The target is the toxin co-regulated pilus biosynthesis protein Q C-terminal domain-containing protein from Janthinobacterium sp. PC23-8.

Target sequence: MPVSFNLEEDARFETSLESLHKSQAVKVINTLQQIQQAAFLWDDFARNFKWQALSITGSDTYPGANALYGFQIVIDDIGTQMEVIGYTYNEQVIVCSIARPA

Starting nanobody (VHH), numbered sequentially along the chain: QVQLQESGGGLVQAGGSLRLSCAASGSTSGIRSMGWYRQAPGKEREFVAGIVLRSIAFYADSVKGRFTISRDNDTVYLQMNSLKPEDTAVYYCAAGRRLYVGQPSNWDYWGQGTQVTVSS

Predicted starting complex, target first:
């Protein structure tokens, strides 16, 4: 199955989007849509976007997940990088938050 | 169920302005996006503008700088300035529970449309 995102399951993603400048929020949404439309297989997705497990202590906050994952997207032609946090559930990536690099 | 009611269409000379409105009613609490599409005779329906959450606005390239989308709760507006004859179309309001815009399949609810005619 190709990689797909669920942006609506976890309300924290909406909070993250609203904390960004509007122009960056537009670029984030467009970039995630483009990645989904490209229909990456999981190995290609993981390699191209650096999909990596993060350390978590067990959490009831993420039903159906044992771990959080991070991946990185470039949202514009000047190379602005964003880190996306999510987990897998029902063959989708449930997106939890988005942040600028420190 | 959500119902969408468009208003504000009409006939205007090239270079003129119109303001479209679309009010959503019914079970509106889960609406994350609202927007506008248009369809000219013999053409496919095309994206015009969308607004995600409260203020994240998206525009088709053909309307950037001329059209402005805004949202006040469950009502979305499209201010159309510097109108051209090629803007002539039926304009459809759309609303959705998804954050993605730009594809018709992302939208759950559609209005019946309002005609905009731009004469030369």
């Amino acid at each position: 199955m190709p990689v797909s995102f669920n942006l609506e399951e976890d309300a924290r993603f909406e909070t993250s989007l609203e904390s960004l400048h509007k122009s960056q929020a537009v670029k984030v949404i467009n970039t995630l849509q483009q990645i989904q439309q490209a229909a990456f297989l999981w190995d290609d997705f993981a390699r191209n976007f650096k999909w990596q497990a993060l350390s978590i202590t067990g959490s009831d906050t993420y039903p159906g997940a044992n771990a959080l994952y991070g991946f990185q997207i470039v949202i514009d032609d000047i190379g602005t990088q964003m880190e996306v946090i999510g987990y897998t559930y029902n063959e989708q990536v449930i997106v939890c938050s988005i942040a600028r690099p420190a | 169920q959500v119902q969408l009611q468009e208003s504000g269409g009409g006939l205007v000379q090239a270079g003129g302005s119109l303001r479209l409105s679309c009010a959503a009613s019914g079970s509106t609490s889960g609406i994350r996006s609202m927007g506008w599409y248009r369809q000219a005779p013999g053409k496919e329906r095309e994206f015009v503008a969308g607004i995600v959450l409260r203020s994240i606005a998206f525009y088709a390239d053909s309307v950037k700088g001329r059209f402005t989308i805004s949202r006040d709760n469950d009502t979305v507006y499209l201010q159309m300035n510097s109108l051209k004859p090629e803007d002539t179309a039926v304009y459809y309001c759309a609303a959705g529970r998804r954050l993605y815009v730009g594809q018709p399949s992302n939208w759950d609810y559609w209005g019946q449309g309002t005609q905009v005619t731009v004469s030369s």

All structures and effects on binding described here are computed predictions rather than measurements.

## Variant 1: L53Y/R98I

With L53Y/R98I in the nanobody, predicted affinity is far lower. In the starting design, L53 in CDR2 lies against target E14, L17 and E18, and R98 in CDR3 meets target E8. The variant cannot be placed reliably on the target, and neither substitution can be singled out. The starting design remains the parent.

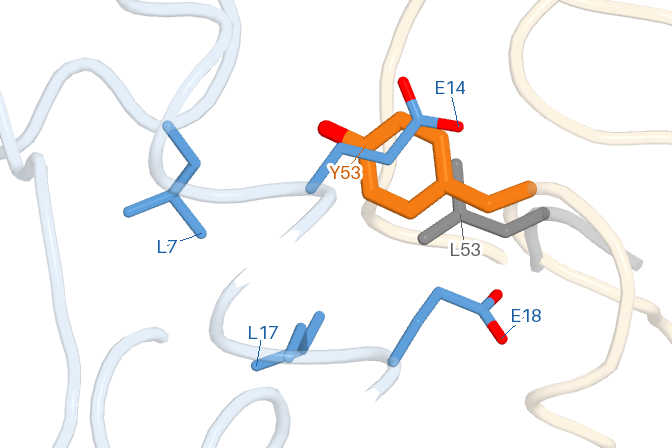
L53Y near target E14, L17 and E18, with the old side chain gray, the new one orange and target residues blue. Only one of the repeated predictions is pictured each time, with dashes for its possible hydrogen bonds; some don't hold up in repeat predictions, and the text doesn't count them.

## Variant 2: R32K

R32K, in CDR1, is predicted to be beneficial. Arginine forms a salt bridge with target E14 while leaning on E8. Lysine keeps the bridge and settles against E14 itself, and binder L99 gains packing with E8. The slimmer cation may fit this acidic patch better. This variant becomes the parent.

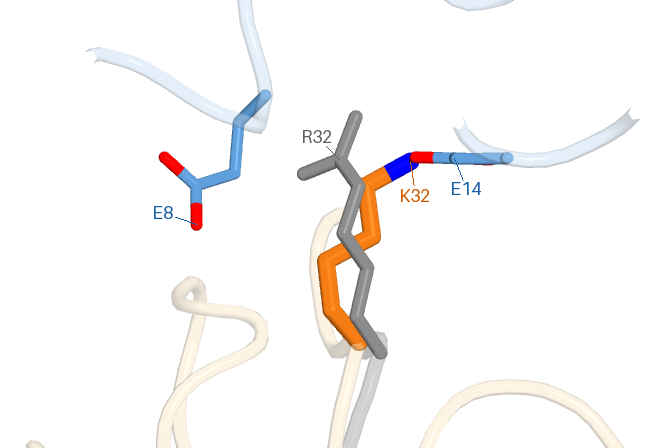
R32K with target E8 and E14.

## Variant 3: R98K/Q103L

The CDR3 pair R98K/Q103L gives higher predicted affinity. Neither position changes partners: 98 still rests on target E8, and 103 only grazes Q33 and Q37. Nearby, however, binder Y100 reaches target Q36, and binder N106 and the G102 backbone gain hydrogen bonds to Q33. The loop may be better seated, though either substitution could be responsible. Both are carried forward.

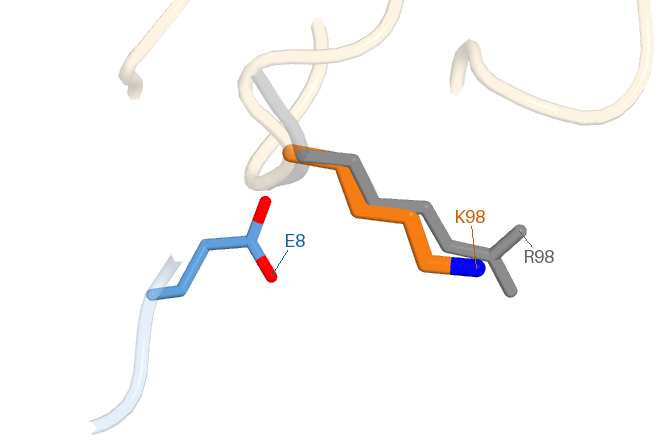
R98K beside target E8.

## Variant 4: I56M

I56M, in CDR2, is predicted to be strongly deleterious. Isoleucine sits against A25 and V26 on a target helix, whereas methionine yields no dependable model of the complex. Both are hydrophobic, so the site probably needs isoleucine's compact, branched shape. The parent keeps I56.

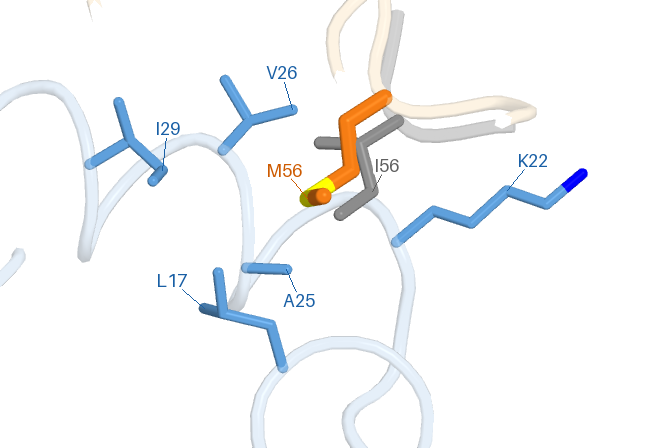
I56M near target A25, V26 and I29.

## Variant 5: A57M/F58L

For A57M/F58L, in CDR2, predicted affinity is lower. F58 spans target V26, I29 and N30, but leucine reaches only V26, and binder V52 also loses I29. M57 merely brushes target K22 and V26. Reduced coverage of the helix is a plausible cause, although the substitutions are not tested apart. Neither is kept.

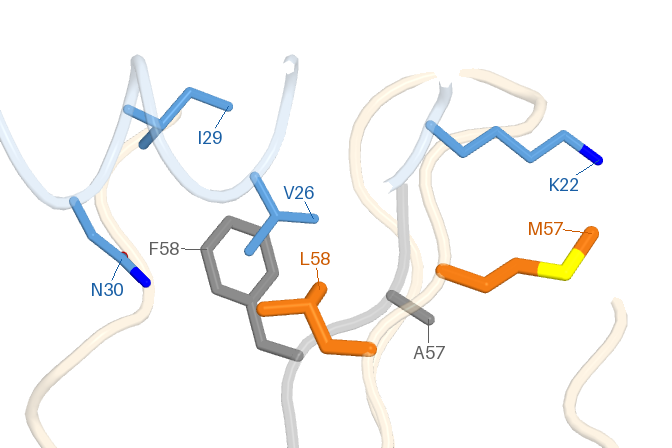
A57M/F58L with target K22, V26, I29 and N30.

## Variant 6: K32R/L103F

Combining K32R and L103F is predicted to be deleterious. R32 retains the salt bridge to target E14 but shifts its packing back to E8, while F103 makes fuller contact with Q33 and Q37 than leucine does. Variant 2 suggests that the return to arginine contributes to the loss, leaving phenylalanine's own effect unknown. The parent is unchanged.

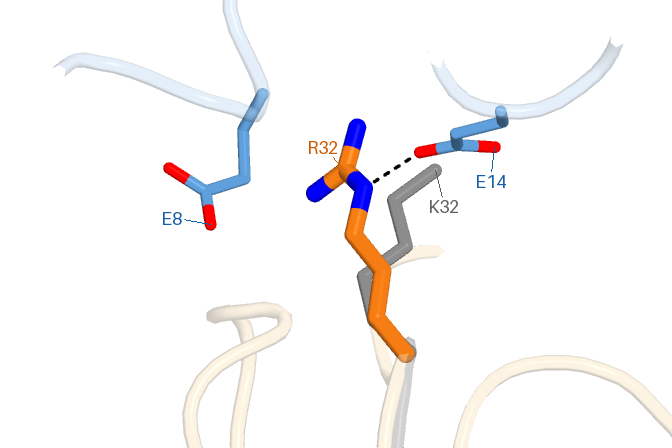
K32R with target E8 and E14.

## Variant 7: L99V/Y100Q

L99V/Y100Q, in CDR3, has much lower predicted affinity. V99 keeps the backbone hydrogen bond to target E8 but trades F13 for I29. Where Y100 nestles among target L7, L32, Q33 and Q36, glutamine only skims Q33 and Q36. Binder G102 and N106 lose their hydrogen bonds to Q33, and F58 loses target N30. Together the substitutions appear to unseat the loop, and both are dropped.

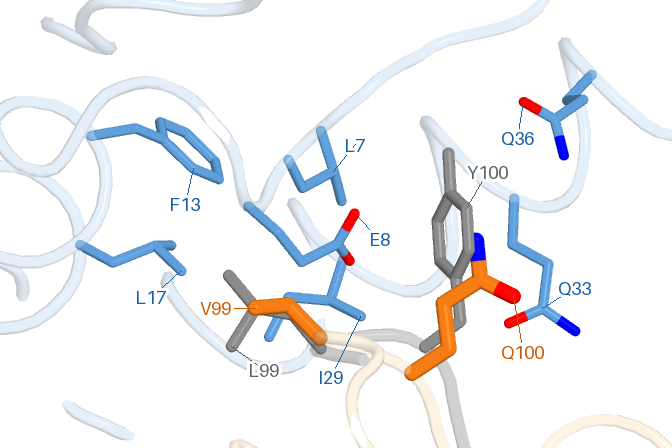
L99V/Y100Q among target L7, F13, I29, Q33 and Q36.

## Variant 8: I56V

I56V is predicted to be deleterious. Valine touches target A25 and V26 just as isoleucine does, so the contacts do not explain the result. Being a carbon smaller, it may fill the space less completely. Isoleucine stays.

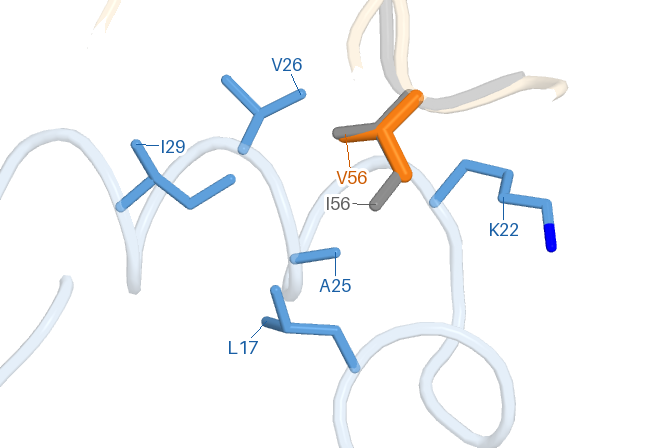
I56V near target A25, V26 and I29.

## Variant 9: Y100F

With Y100F, predicted affinity is higher. The ring keeps target L7, L32, Q33 and Q36 and now also reaches F5. Binder V101 recovers the backbone hydrogen bond to Q33 that it has in the starting design, and L103 closes onto target Q37. Removing the hydroxyl probably lets the ring sit more snugly among the target's nonpolar side chains. This is the new parent.

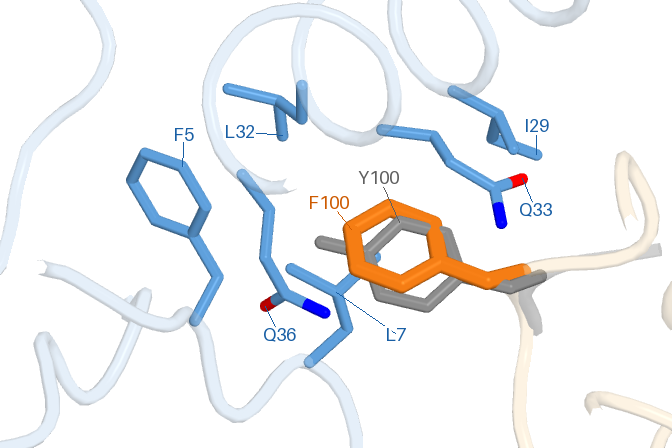
Y100F among target F5, L7, L32, Q33 and Q36.

## Variant 10: F100I

The substitution F100I is predicted to be highly deleterious. Isoleucine holds target L7 and Q33 but gives up F5, L32 and Q36. Binder V101 and N106 lose their hydrogen bonds to Q33, and L103 pulls away from target Q37. A short, β-branched side chain seems unable to fill the site or support the surrounding loop. F100 is retained.

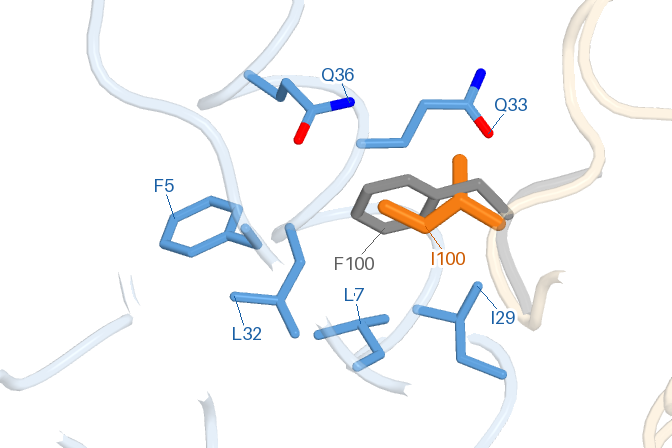
F100I among target F5, L7, L32, Q33 and Q36.

## Variant 11: F100L

F100L gives lower predicted affinity, though the drop is smaller than with isoleucine. Leucine reaches target L7, L32 and Q33 but misses F5 and Q36. Binder L99 loses its packing with target E8, and V101 its hydrogen bond to Q33. Leucine may mimic part of the ring without matching its reach. The parent stands.

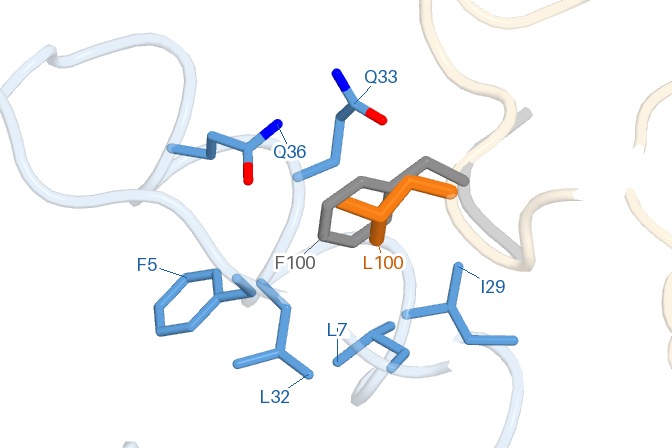
F100L among target F5, L7, L32, Q33 and Q36.

## Variant 12: L53E/F58Y

For L53E/F58Y, predicted affinity is far lower. In the parent, L53 lies against target E14 and E18, and F58 covers V26, I29 and N30. The variant has no trustworthy bound arrangement to compare. Repulsion between E53 and the target glutamates is plausible, but the added hydroxyl at 58 could also matter. Neither substitution is adopted.

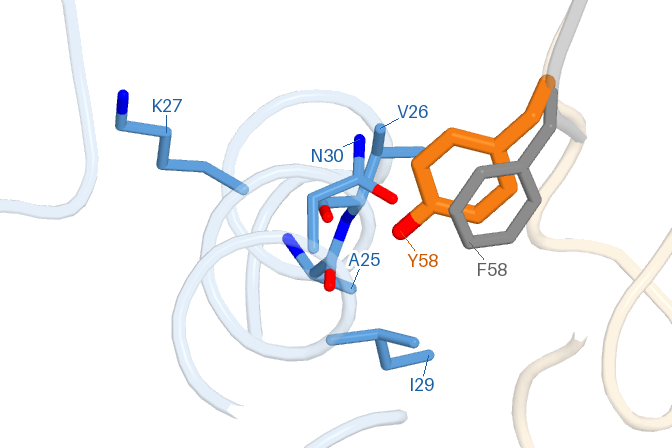
F58Y, with the variant laid onto the parent's pose, near target V26, I29 and N30.

## Variant 13: S55R

S55R, in CDR2, is predicted to be neutral. Serine scarcely reaches target K22, whereas arginine lies against it, and binder I56 picks up target L17. The added contact may be offset by bringing positive charges together. The parent keeps S55.

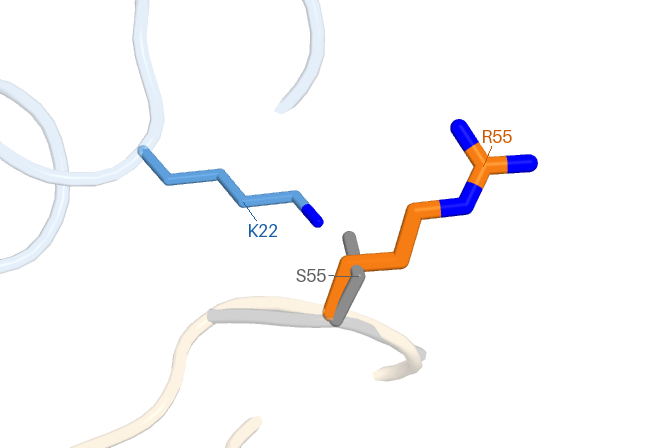
S55R beside target K22.

## Variant 14: L99S

With L99S, predicted affinity is lower. Serine preserves the backbone hydrogen bond to target E8 and contact with L7, but loses packing against E8 and F13. New contacts elsewhere (binder K32, I56 and F100 with target E8, L17 and I29, respectively) do not compensate, suggesting that leucine's nonpolar bulk matters. L99 stays.

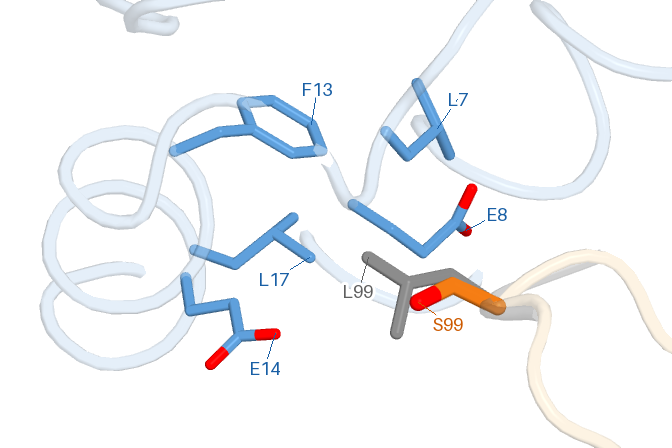
L99S near target L7, E8 and F13.

## Variant 15: I56Q

I56Q is predicted to be severely deleterious. The parent's isoleucine covers target A25 and V26, while the variant's position on the target is uncertain. A polar amide probably suits this nonpolar patch poorly, and the similar result with methionine suggests that a long, flexible chain is itself a liability. The parent is unchanged.

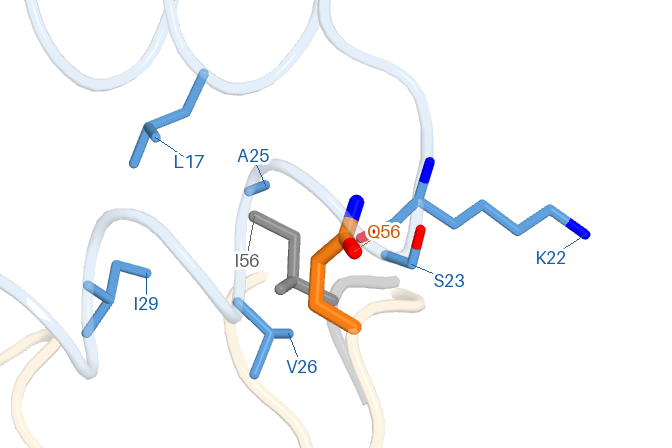
I56Q near target A25, V26 and I29.

## Variant 16: N106D

N106D, in CDR3, leaves predicted affinity about the same. Aspartate still hydrogen-bonds to target Q33, so an acceptor may be all that is needed here. Binder F100 loses target Q36 and V101 its bond to Q33, without evident cost. N106 is retained.

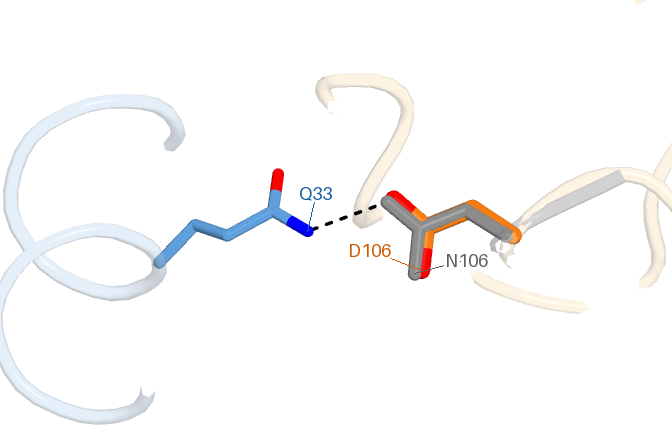
N106D beside target Q33.

## The resulting design

The best design is variant 9, which carries R32K/R98K/Y100F/Q103L. Its predicted affinity is far higher than that of the starting nanobody, and its interface is modelled with confidence.

Final sequence: QVQLQESGGGLVQAGGSLRLSCAASGSTSGIKSMGWYRQAPGKEREFVAGIVLRSIAFYADSVKGRFTISRDNDTVYLQMNSLKPEDTAVYYCAAGRKLFVGLPSNWDYWGQGTQVTVSS

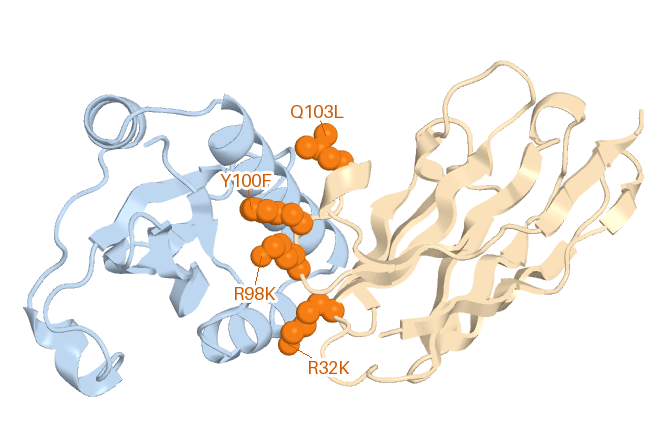
The final complex, with the target pale blue, the binder pale orange and side chains that differ from the start as orange spheres.

## What this target wants

The predictions favor a CDR3 anchored by hydrophobic side chains. Phenylalanine at binder position 100, set among target F5, L7, L32, Q33 and Q36, does better than tyrosine, leucine or isoleucine. Beside it, L99 reaches target F13 and bonds to E8 through its backbone. Target Q33 is the polar hub, hydrogen-bonding to binder N106 and the backbones of V101 and G102. K98 and L103 are favored as a pair, and in CDR1 lysine is preferred to arginine at 32, opposite target E14.

In CDR2, the predictions favor closely fitting nonpolar residues. Isoleucine at 56, against target A25 and V26, outperforms every replacement tried. Binder V52 and F58 meet target I29, with F58 also covering V26 and N30, while L53 rests on E14 and E18. F58 and L53 look worth keeping, although the evidence comes only from paired substitutions.

Arginine at 55 and aspartate at 106 are tolerated without predicted gain. The changes to avoid are long, flexible or smaller side chains at 56, a small polar residue at 99, loss of the aromatic ring at 100 and, more tentatively, an acid at 53 facing the target's glutamates.